Student: The target is a bacterial NIL domain-containing protein: MLRKKVELIFPERLIKEPVIYQVGKKFRVVTNIFRADVNESKGWVILELDGEQEEIDKSIQYLKALGIEVKELED
The starting antibody Fv, numbered sequentially along each chain, is: VH: EVQLVESGGGLVQPGGSLRLSCAASGFTSSVLDMHWVRQAPGKGLEWLGEIIMGIGITDYADSVKGRFTISADTSKNTAYLQMNSLRAEDTAVYYCAREGEGSVLEYFAYWGQGTLVTVSS VL: DIQMTQSPSSLSASVGDRVTITCRASQDIKFDLAWYQQKPGKAPKLLIYSASNLQSGVPSRFSGSGSGTDFTLTISSLQPEDFATYYCQQGLSSPLTFGQGTKVEIK

This is the structural model for those sequences.
Amino acid sequence: MLRKKVELIFPERLIKEPVIYQVGKKFRVVTNIFRADVNESKGWVILELDGEQEEIDKSIQYLKALGIEVKELED
Amino acid sequence: EVQLVESGGGLVQPGGSLRLSCAASGFTSSVLDMHWVRQAPGKGLEWLGEIIMGIGITDYADSVKGRFTISADTSKNTAYLQMNSLRAEDTAVYYCAREGEGSVLEYFAYWGQGTLVTVSS
Amino acid sequence: DIQMTQSPSSLSASVGDRVTITCRASQDIKFDLAWYQQKPGKAPKLLIYSASNLQSGVPSRFSGSGSGTDFTLTISSLQPEDFATYYCQQGLSSPLTFGQGTKVEIK
Repeated sequence: MLRKKVELIFPERLIKEPVIYQVGKKFRVVTNIFRADVNESKGWVILELDGEQEEIDKSIQYLKALGIEVKELED
Repeated sequence: EVQLVESGGGLVQPGGSLRLSCAASGFTSSVLDMHWVRQAPGKGLEWLGEIIMGIGITDYADSVKGRFTISADTSKNTAYLQMNSLRAEDTAVYYCAREGEGSVLEYFAYWGQGTLVTVSS
Repeated sequence: DIQMTQSPSSLSASVGDRVTITCRASQDIKFDLAWYQQKPGKAPKLLIYSASNLQSGVPSRFSGSGSGTDFTLTISSLQPEDFATYYCQQGLSSPLTFGQGTKVEIK
């Protein structure tokens, strides 16, 4: 089990969609929201993905494919 | 306007193979799932699997895992269902289906007309 | 796997009747439930998504309710075009699963 933090920038069309919920449903990862700043036009989230490397990678691919800007964080 | 059209159904012997196509028009999202659902004669609906268009991630029902493969050609807006080691119980109408526009939730707003696959000696 | 059980398996009703169909999930599926109508020889048609949201173009006599494990589709005043088979479907987890169907027949 690995933990990966990602910075997410949501486009307006996805603000009202349950994207983070869907990630945890589609992939075998646990999602943890560390920080969020969301309004009607923008969403910025620091999300932790907890799971096997393959499932984390699929989650990131899915998020990018939806049009979400994803920056992988290190610390 | 989104339309889904299945093709490739027909008569095939047990143990045989068949490839179905689902052609989408108006399909523009690389992240929209394409699903395959079948219905045996006089029976209910059975989800078979999905592909996330554009990135190629797939998932399958246990009943077909290892025998069926879903793929896509995004340049043609087409998904495929490759069916191998066919059995009589695979006889069904095969549908492709897609979620509502802009939705990430898994409910099927768009369906093709279906294509019949008959597996018989 | 999440099993979806519909009740009844079939029913007979007259035009103008209020019809109620239930769907029970084997575990909590939140609001991740859809209802479909299917006529013979046709593909299913989406009626309700997320348990209670009416799909565009679907008559307002159709409504859905419920959450968790127990869900209901209601047709407030049955019309001739509503004689069909109805299916529920959970969207919470793979494999996606459907109820066995409820056939609504003319009395």

Tutor: All structures and outcomes here are computed predictions, untested by experiment.

Student: Would you keep or drop heavy-chain S103A/E106H with light-chain D32Q?

Tutor: Drop it; predicted binding suffers badly. Heavy-chain E106 and light-chain D32 form salt bridges with target K26 and K25, respectively, while S103 only grazes target E17. The mutant has no reliable pose, plausibly because both acids are gone.

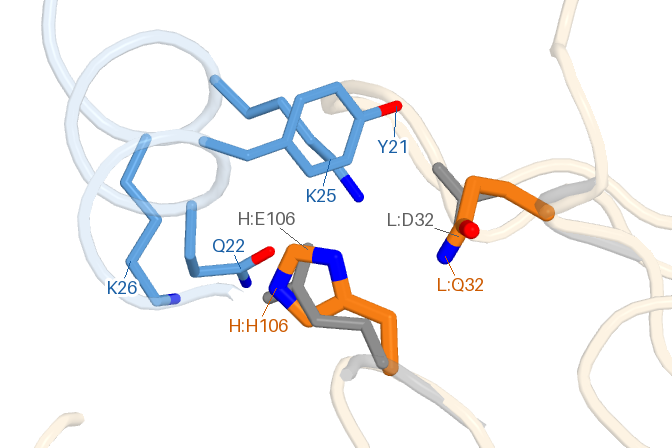
Heavy-chain E106H and light-chain D32Q overlaid on the earlier pose near target K25 and K26, with old side chains gray, new ones orange and target residues blue. Here and below, any dashes link polar atoms that lie close in one sampled model; the text follows the consensus of the predictions, so the two can differ.

Student: Is heavy-chain G102L with light-chain L92R tighter or looser than the incumbent?

Tutor: Looser, the model predicts, with no dependable placement. G102 skims target E17, and L92 rests against target Y21 and K25, where arginine might be repelled by the lysine.

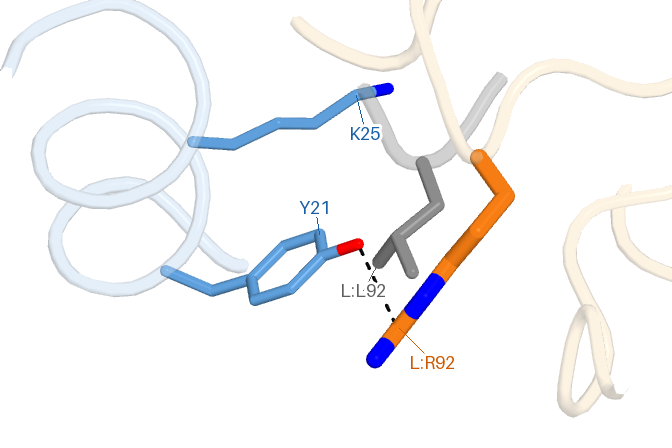
Light-chain L92R beside target Y21 and K25.

Student: True or false: heavy-chain V31M with light-chain D32W binds about as well as the incumbent?

Tutor: False; predicted binding is worse, and the pose uncertain. V31 packs against target A65 and L66. D32 hydrogen-bonds to target Y21 and pairs with K25, a charge partnership tryptophan cannot supply.

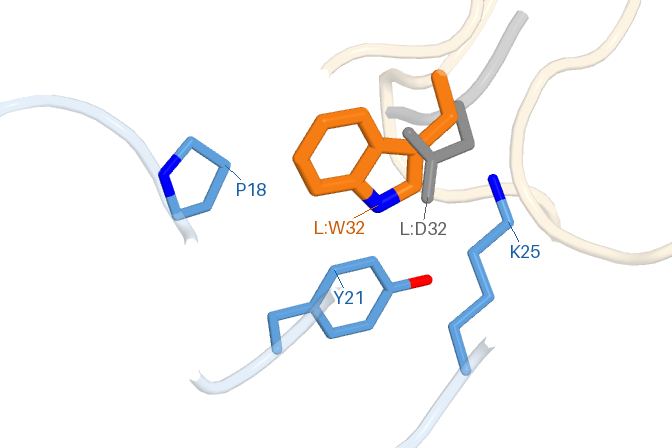
Light-chain D32W near target P18, Y21 and K25.

Student: Does heavy-chain I55H/V104H with light-chain L92D affect binding?

Tutor: Yes, it greatly weakens predicted binding, leaving no clear pose. V104, in CDR-H3, nestles among target P18, V19, Q22 and L66, its backbone hydrogen-bonding to E17 and Q22. Histidine may be too bulky and polar there, though I55, against target Q61, and L92 change too.

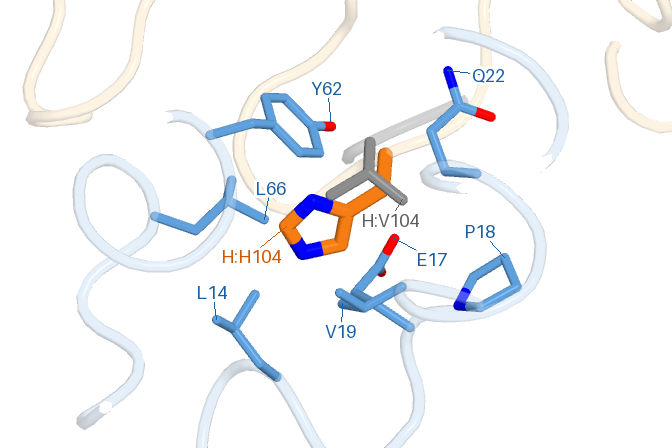
Heavy-chain V104H overlaid on the earlier pose near target P18, V19, Q22 and L66.

Student: Briefly, what should I expect from light-chain K30E/L92H?

Tutor: Essentially no change in predicted binding. Position 30 goes from grazing target Y21 to packing and hydrogen-bonding with it, while H92 loses most of leucine's contact with Y21 and K25. These may cancel, and the incumbent stays.

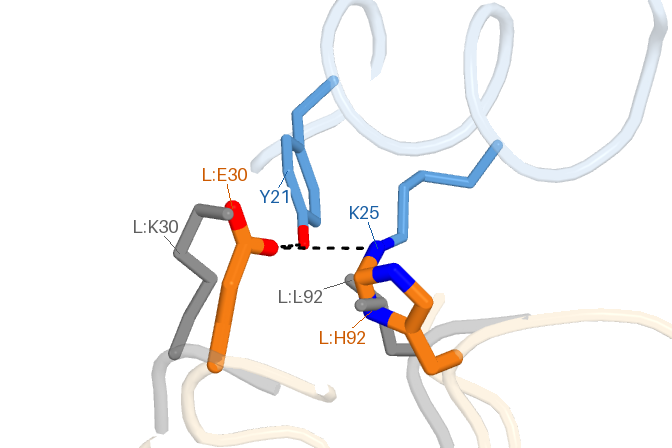
Light-chain K30E/L92H beside target Y21 and K25.

Student: Keep or drop heavy-chain D33L/S103T with light-chain L92A?

Tutor: Keep it; predicted binding improves, making this the incumbent. T103 hydrogen-bonds to target E17, which serine only brushed, and heavy-chain E106 gains a hydrogen bond to target Q22. L33 gives up a salt bridge to target K26, and A92 hardly reaches Y21 or K25. The new bonds may outweigh those losses.

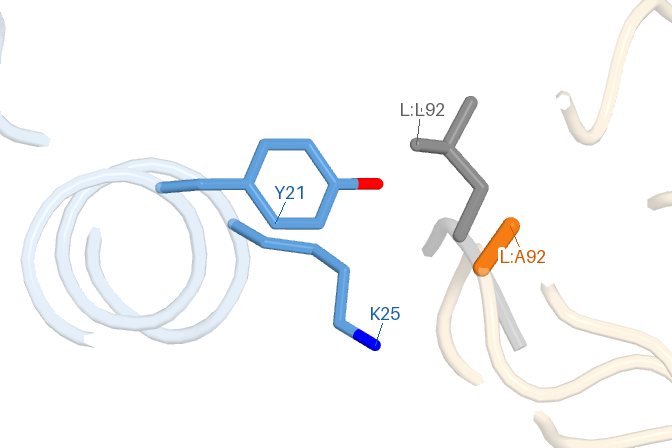
Light-chain L92A beside target Y21 and K25.

Student: Is heavy-chain V104I/L105P tighter or looser?

Tutor: Looser, by prediction. I104 loses valine's snug packing and backbone hydrogen bonds, P105 lacks leucine's packing against target P18, and heavy-chain E106 lets go of target Q22. The extra bulk or proline's rigidity may distort CDR-H3.

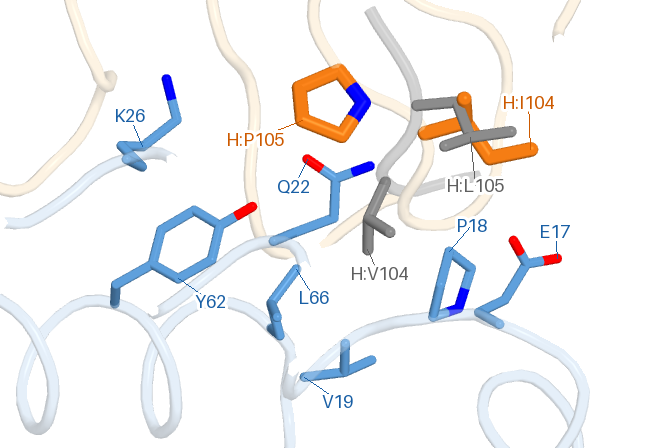
Heavy-chain V104I/L105P near target E17, P18, Q22 and L66.

Student: True or false: heavy-chain I55V with light-chain D32E roughly matches the incumbent?

Tutor: False; it is predicted to bind better and takes over. In the previous incumbent, D32 only hydrogen-bonds to target Y21. E32 also packs against that ring and bridges to K25, probably thanks to its longer reach. V55 keeps target Q61 but loses A65, while heavy-chain I52 and E106 lose contacts with target Y62 and Q22.

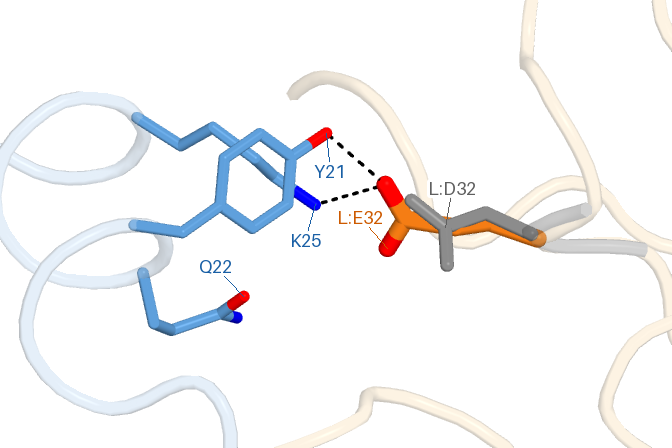
Light-chain D32E beside target Y21, Q22 and K25.

Student: Does heavy-chain G102R with light-chain E32R make any difference?

Tutor: Yes, predicted binding falls sharply, with no trustworthy pose. G102 lies near target R13, L14 and E17, and E32 pairs with target K25, so either arginine could meet a like charge.

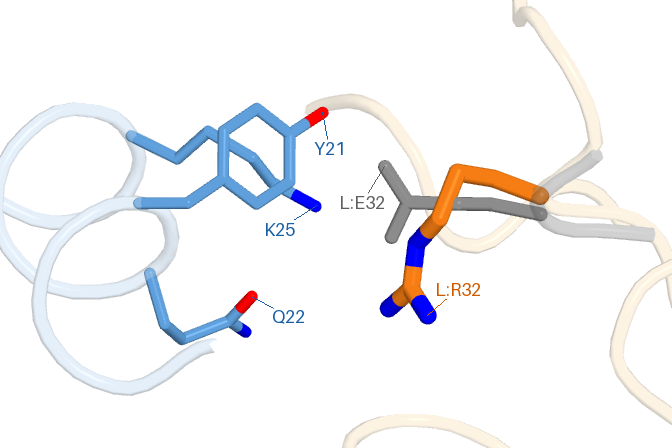
Light-chain E32R overlaid on the earlier pose near target Y21, Q22 and K25.

Student: What is the expected effect of heavy-chain E50L/I57G with light-chain E32D?

Tutor: Much weaker predicted binding, with the pose unresolved. Leucine cannot replace E50's salt bridge to target K26, glycine lacks I57's side chain for packing against target K58 and Q61, and aspartate shortens the reach toward K25. Any of these could contribute.

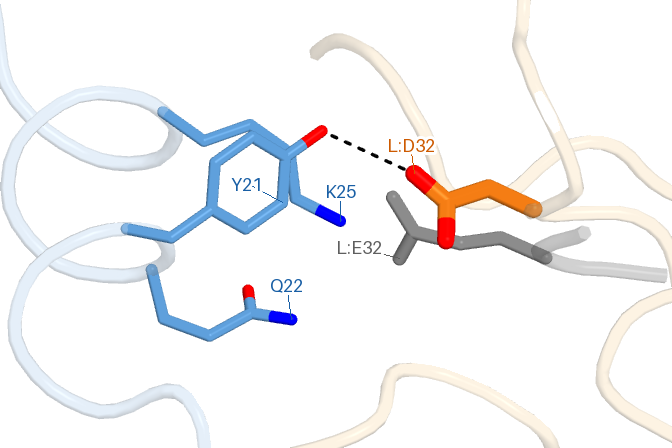
Light-chain E32D beside target Y21, Q22 and K25.

Student: Would you keep heavy-chain L32N with light-chain E32F?

Tutor: No; predicted binding suffers heavily. Heavy-chain L32 covers hydrophobic target A65 and L66, whereas asparagine just brushes A65. Light-chain F32 still packs against target Y21 but loses the hydrogen bond and the K25 salt bridge. Heavy-chain E106 picks up K25 and I52 regains target Y62, apparently without compensating.

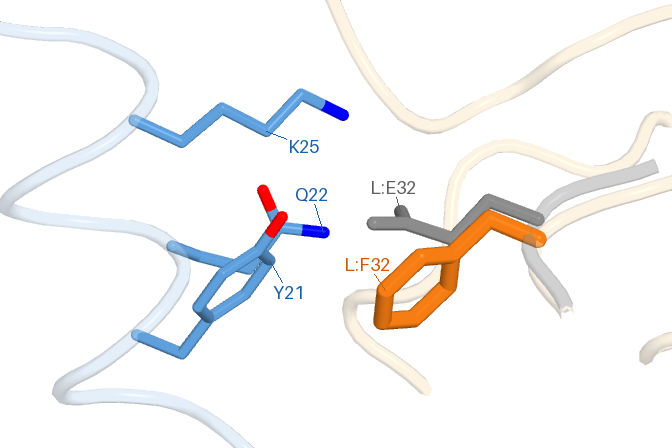
Light-chain E32F beside target Y21, Q22 and K25.

Student: Tighter or looser with heavy-chain V55Y/V104H?

Tutor: Far looser in the model, with no settled pose. Rings replace compact valines against target Q61 and the P18, Q22 and L66 patch. Both V104H mutants fare badly, suggesting a poor fit, though neither isolates it.

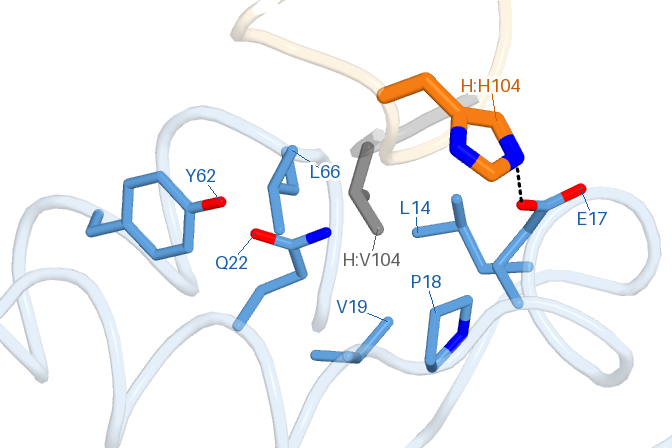
Heavy-chain V104H near target P18, Q22 and L66.

Student: True or false: heavy-chain V55I with light-chain A92F binds about like the incumbent?

Tutor: True, as predicted, so the incumbent stays. I55 regains target A65. F92 keeps alanine's backbone hydrogen bond to target K25 and adds packing, but light-chain G91 loses its own bond to K25. Added contact need not mean a net gain.

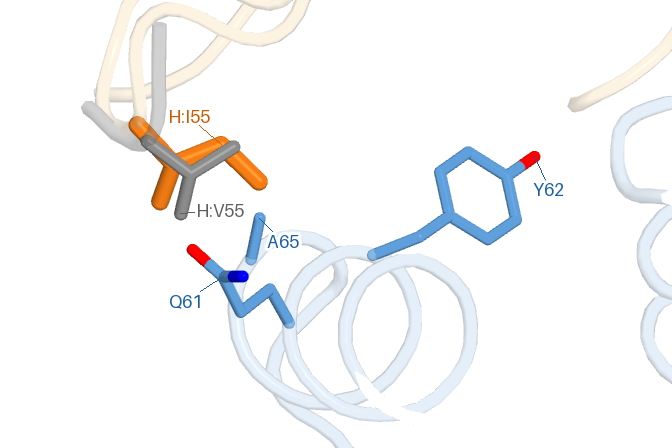
Heavy-chain V55I near target Q61, Y62 and A65.

Student: Does heavy-chain L32K/I57F/L105V alter binding?

Tutor: Yes, it severely weakens predicted binding. K32 abandons target A65 and L66, a patch that probably disfavors charge, although heavy-chain V31 picks up L66. F57 trades target K58 and Q61 for F27, while V105 preserves the contact with target P18.

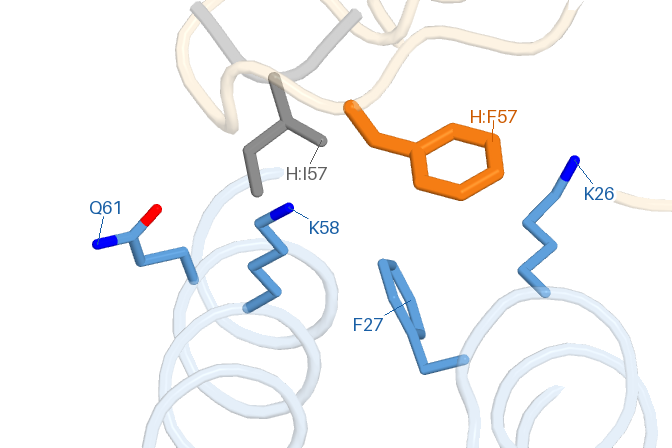
Heavy-chain I57F near target F27, K58 and Q61.

Student: What should I expect from heavy-chain G102Y/V104W with light-chain A92D?

Tutor: A large drop in predicted binding. W104 reaches target L14 but loses L66 and the backbone bond to E17. Heavy-chain T103 also loses its E17 bond, and L105 leaves target P18. Y102 only skims E17, and D92 loses the backbone bond to target K25. The large rings may displace CDR-H3, despite new packing by heavy-chain L33 and I52.

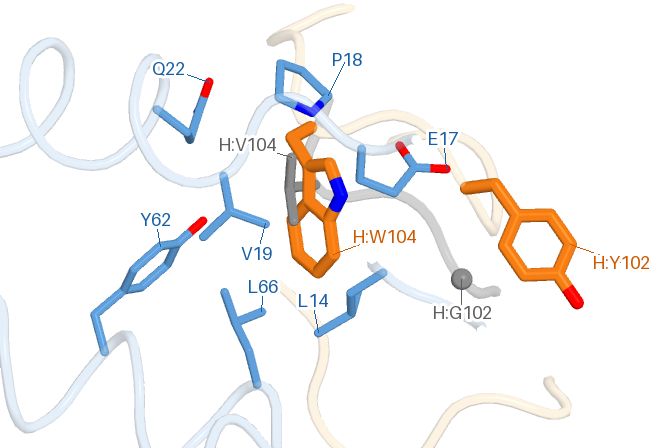
Heavy-chain G102Y/V104W near target L14, E17, P18 and L66.

Student: Keep or drop heavy-chain G54Q with light-chain G91L?

Tutor: Keep it; predicted binding improves. Q54 packs against target A65, where glycine made no lasting contact. L91 retains the backbone hydrogen bond to target K25, and heavy-chain V104 and E106 gain packing against target E17 and K26. Replacing glycines may steady the loops, but neither substitution can be credited alone.

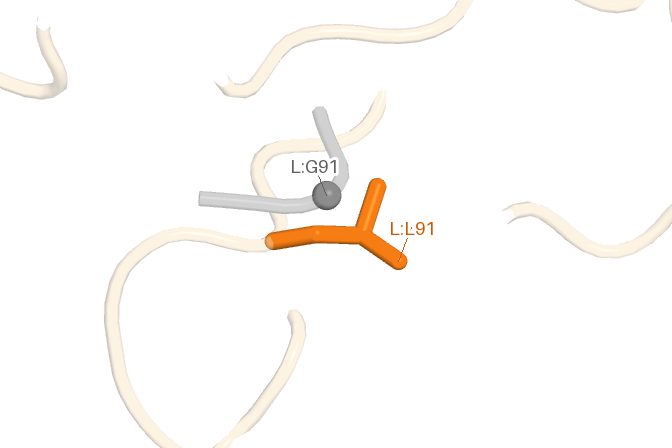
Light-chain G91L, with no target residue near enough to draw.

Student: Which design is best overall?

Tutor: This last mutant, carrying heavy-chain D33L/G54Q/I55V/S103T and light-chain D32E/G91L/L92A. It is predicted to bind far better than the start, with moderate confidence in its interface: VH: EVQLVESGGGLVQPGGSLRLSCAASGFTSSVLLMHWVRQAPGKGLEWLGEIIMQVGITDYADSVKGRFTISADTSKNTAYLQMNSLRAEDTAVYYCAREGEGTVLEYFAYWGQGTLVTVSS VL: DIQMTQSPSSLSASVGDRVTITCRASQDIKFELAWYQQKPGKAPKLLIYSASNLQSGVPSRFSGSGSGTDFTLTISSLQPEDFATYYCQQLASSPLTFGQGTKVEIK

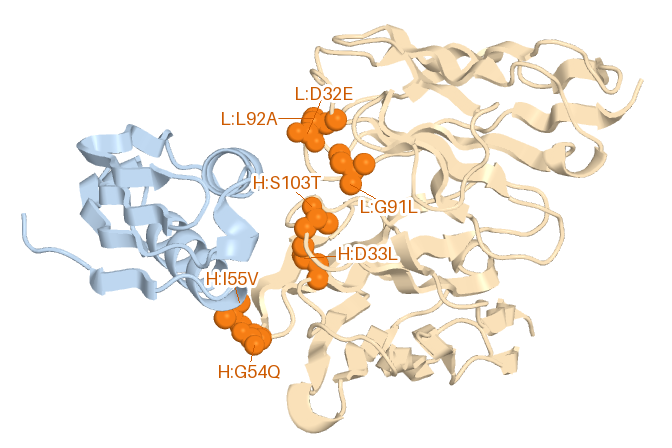
The final complex, with the target pale blue, the binder pale orange and substituted side chains as orange spheres.

Student: What does this target want from a binder?

Tutor: The predictions favor acids facing its helical lysines: heavy-chain E50 and E106 for K26, and light-chain E32 for K25 and nearby Y21. They favor compact heavy-chain V104 against target P18, V19, Q22 and L66, with T103 hydrogen-bonding to E17. On the heavy chain, aliphatic L32, V55 and I57 cover target L66, Q61 and K58, and Q54 meets A65.

Since substitutions always come in groups, the warnings are inferences: avoid removing those acids, putting positive charge near target K25, enlarging heavy-chain 104, or making heavy-chain 32 polar.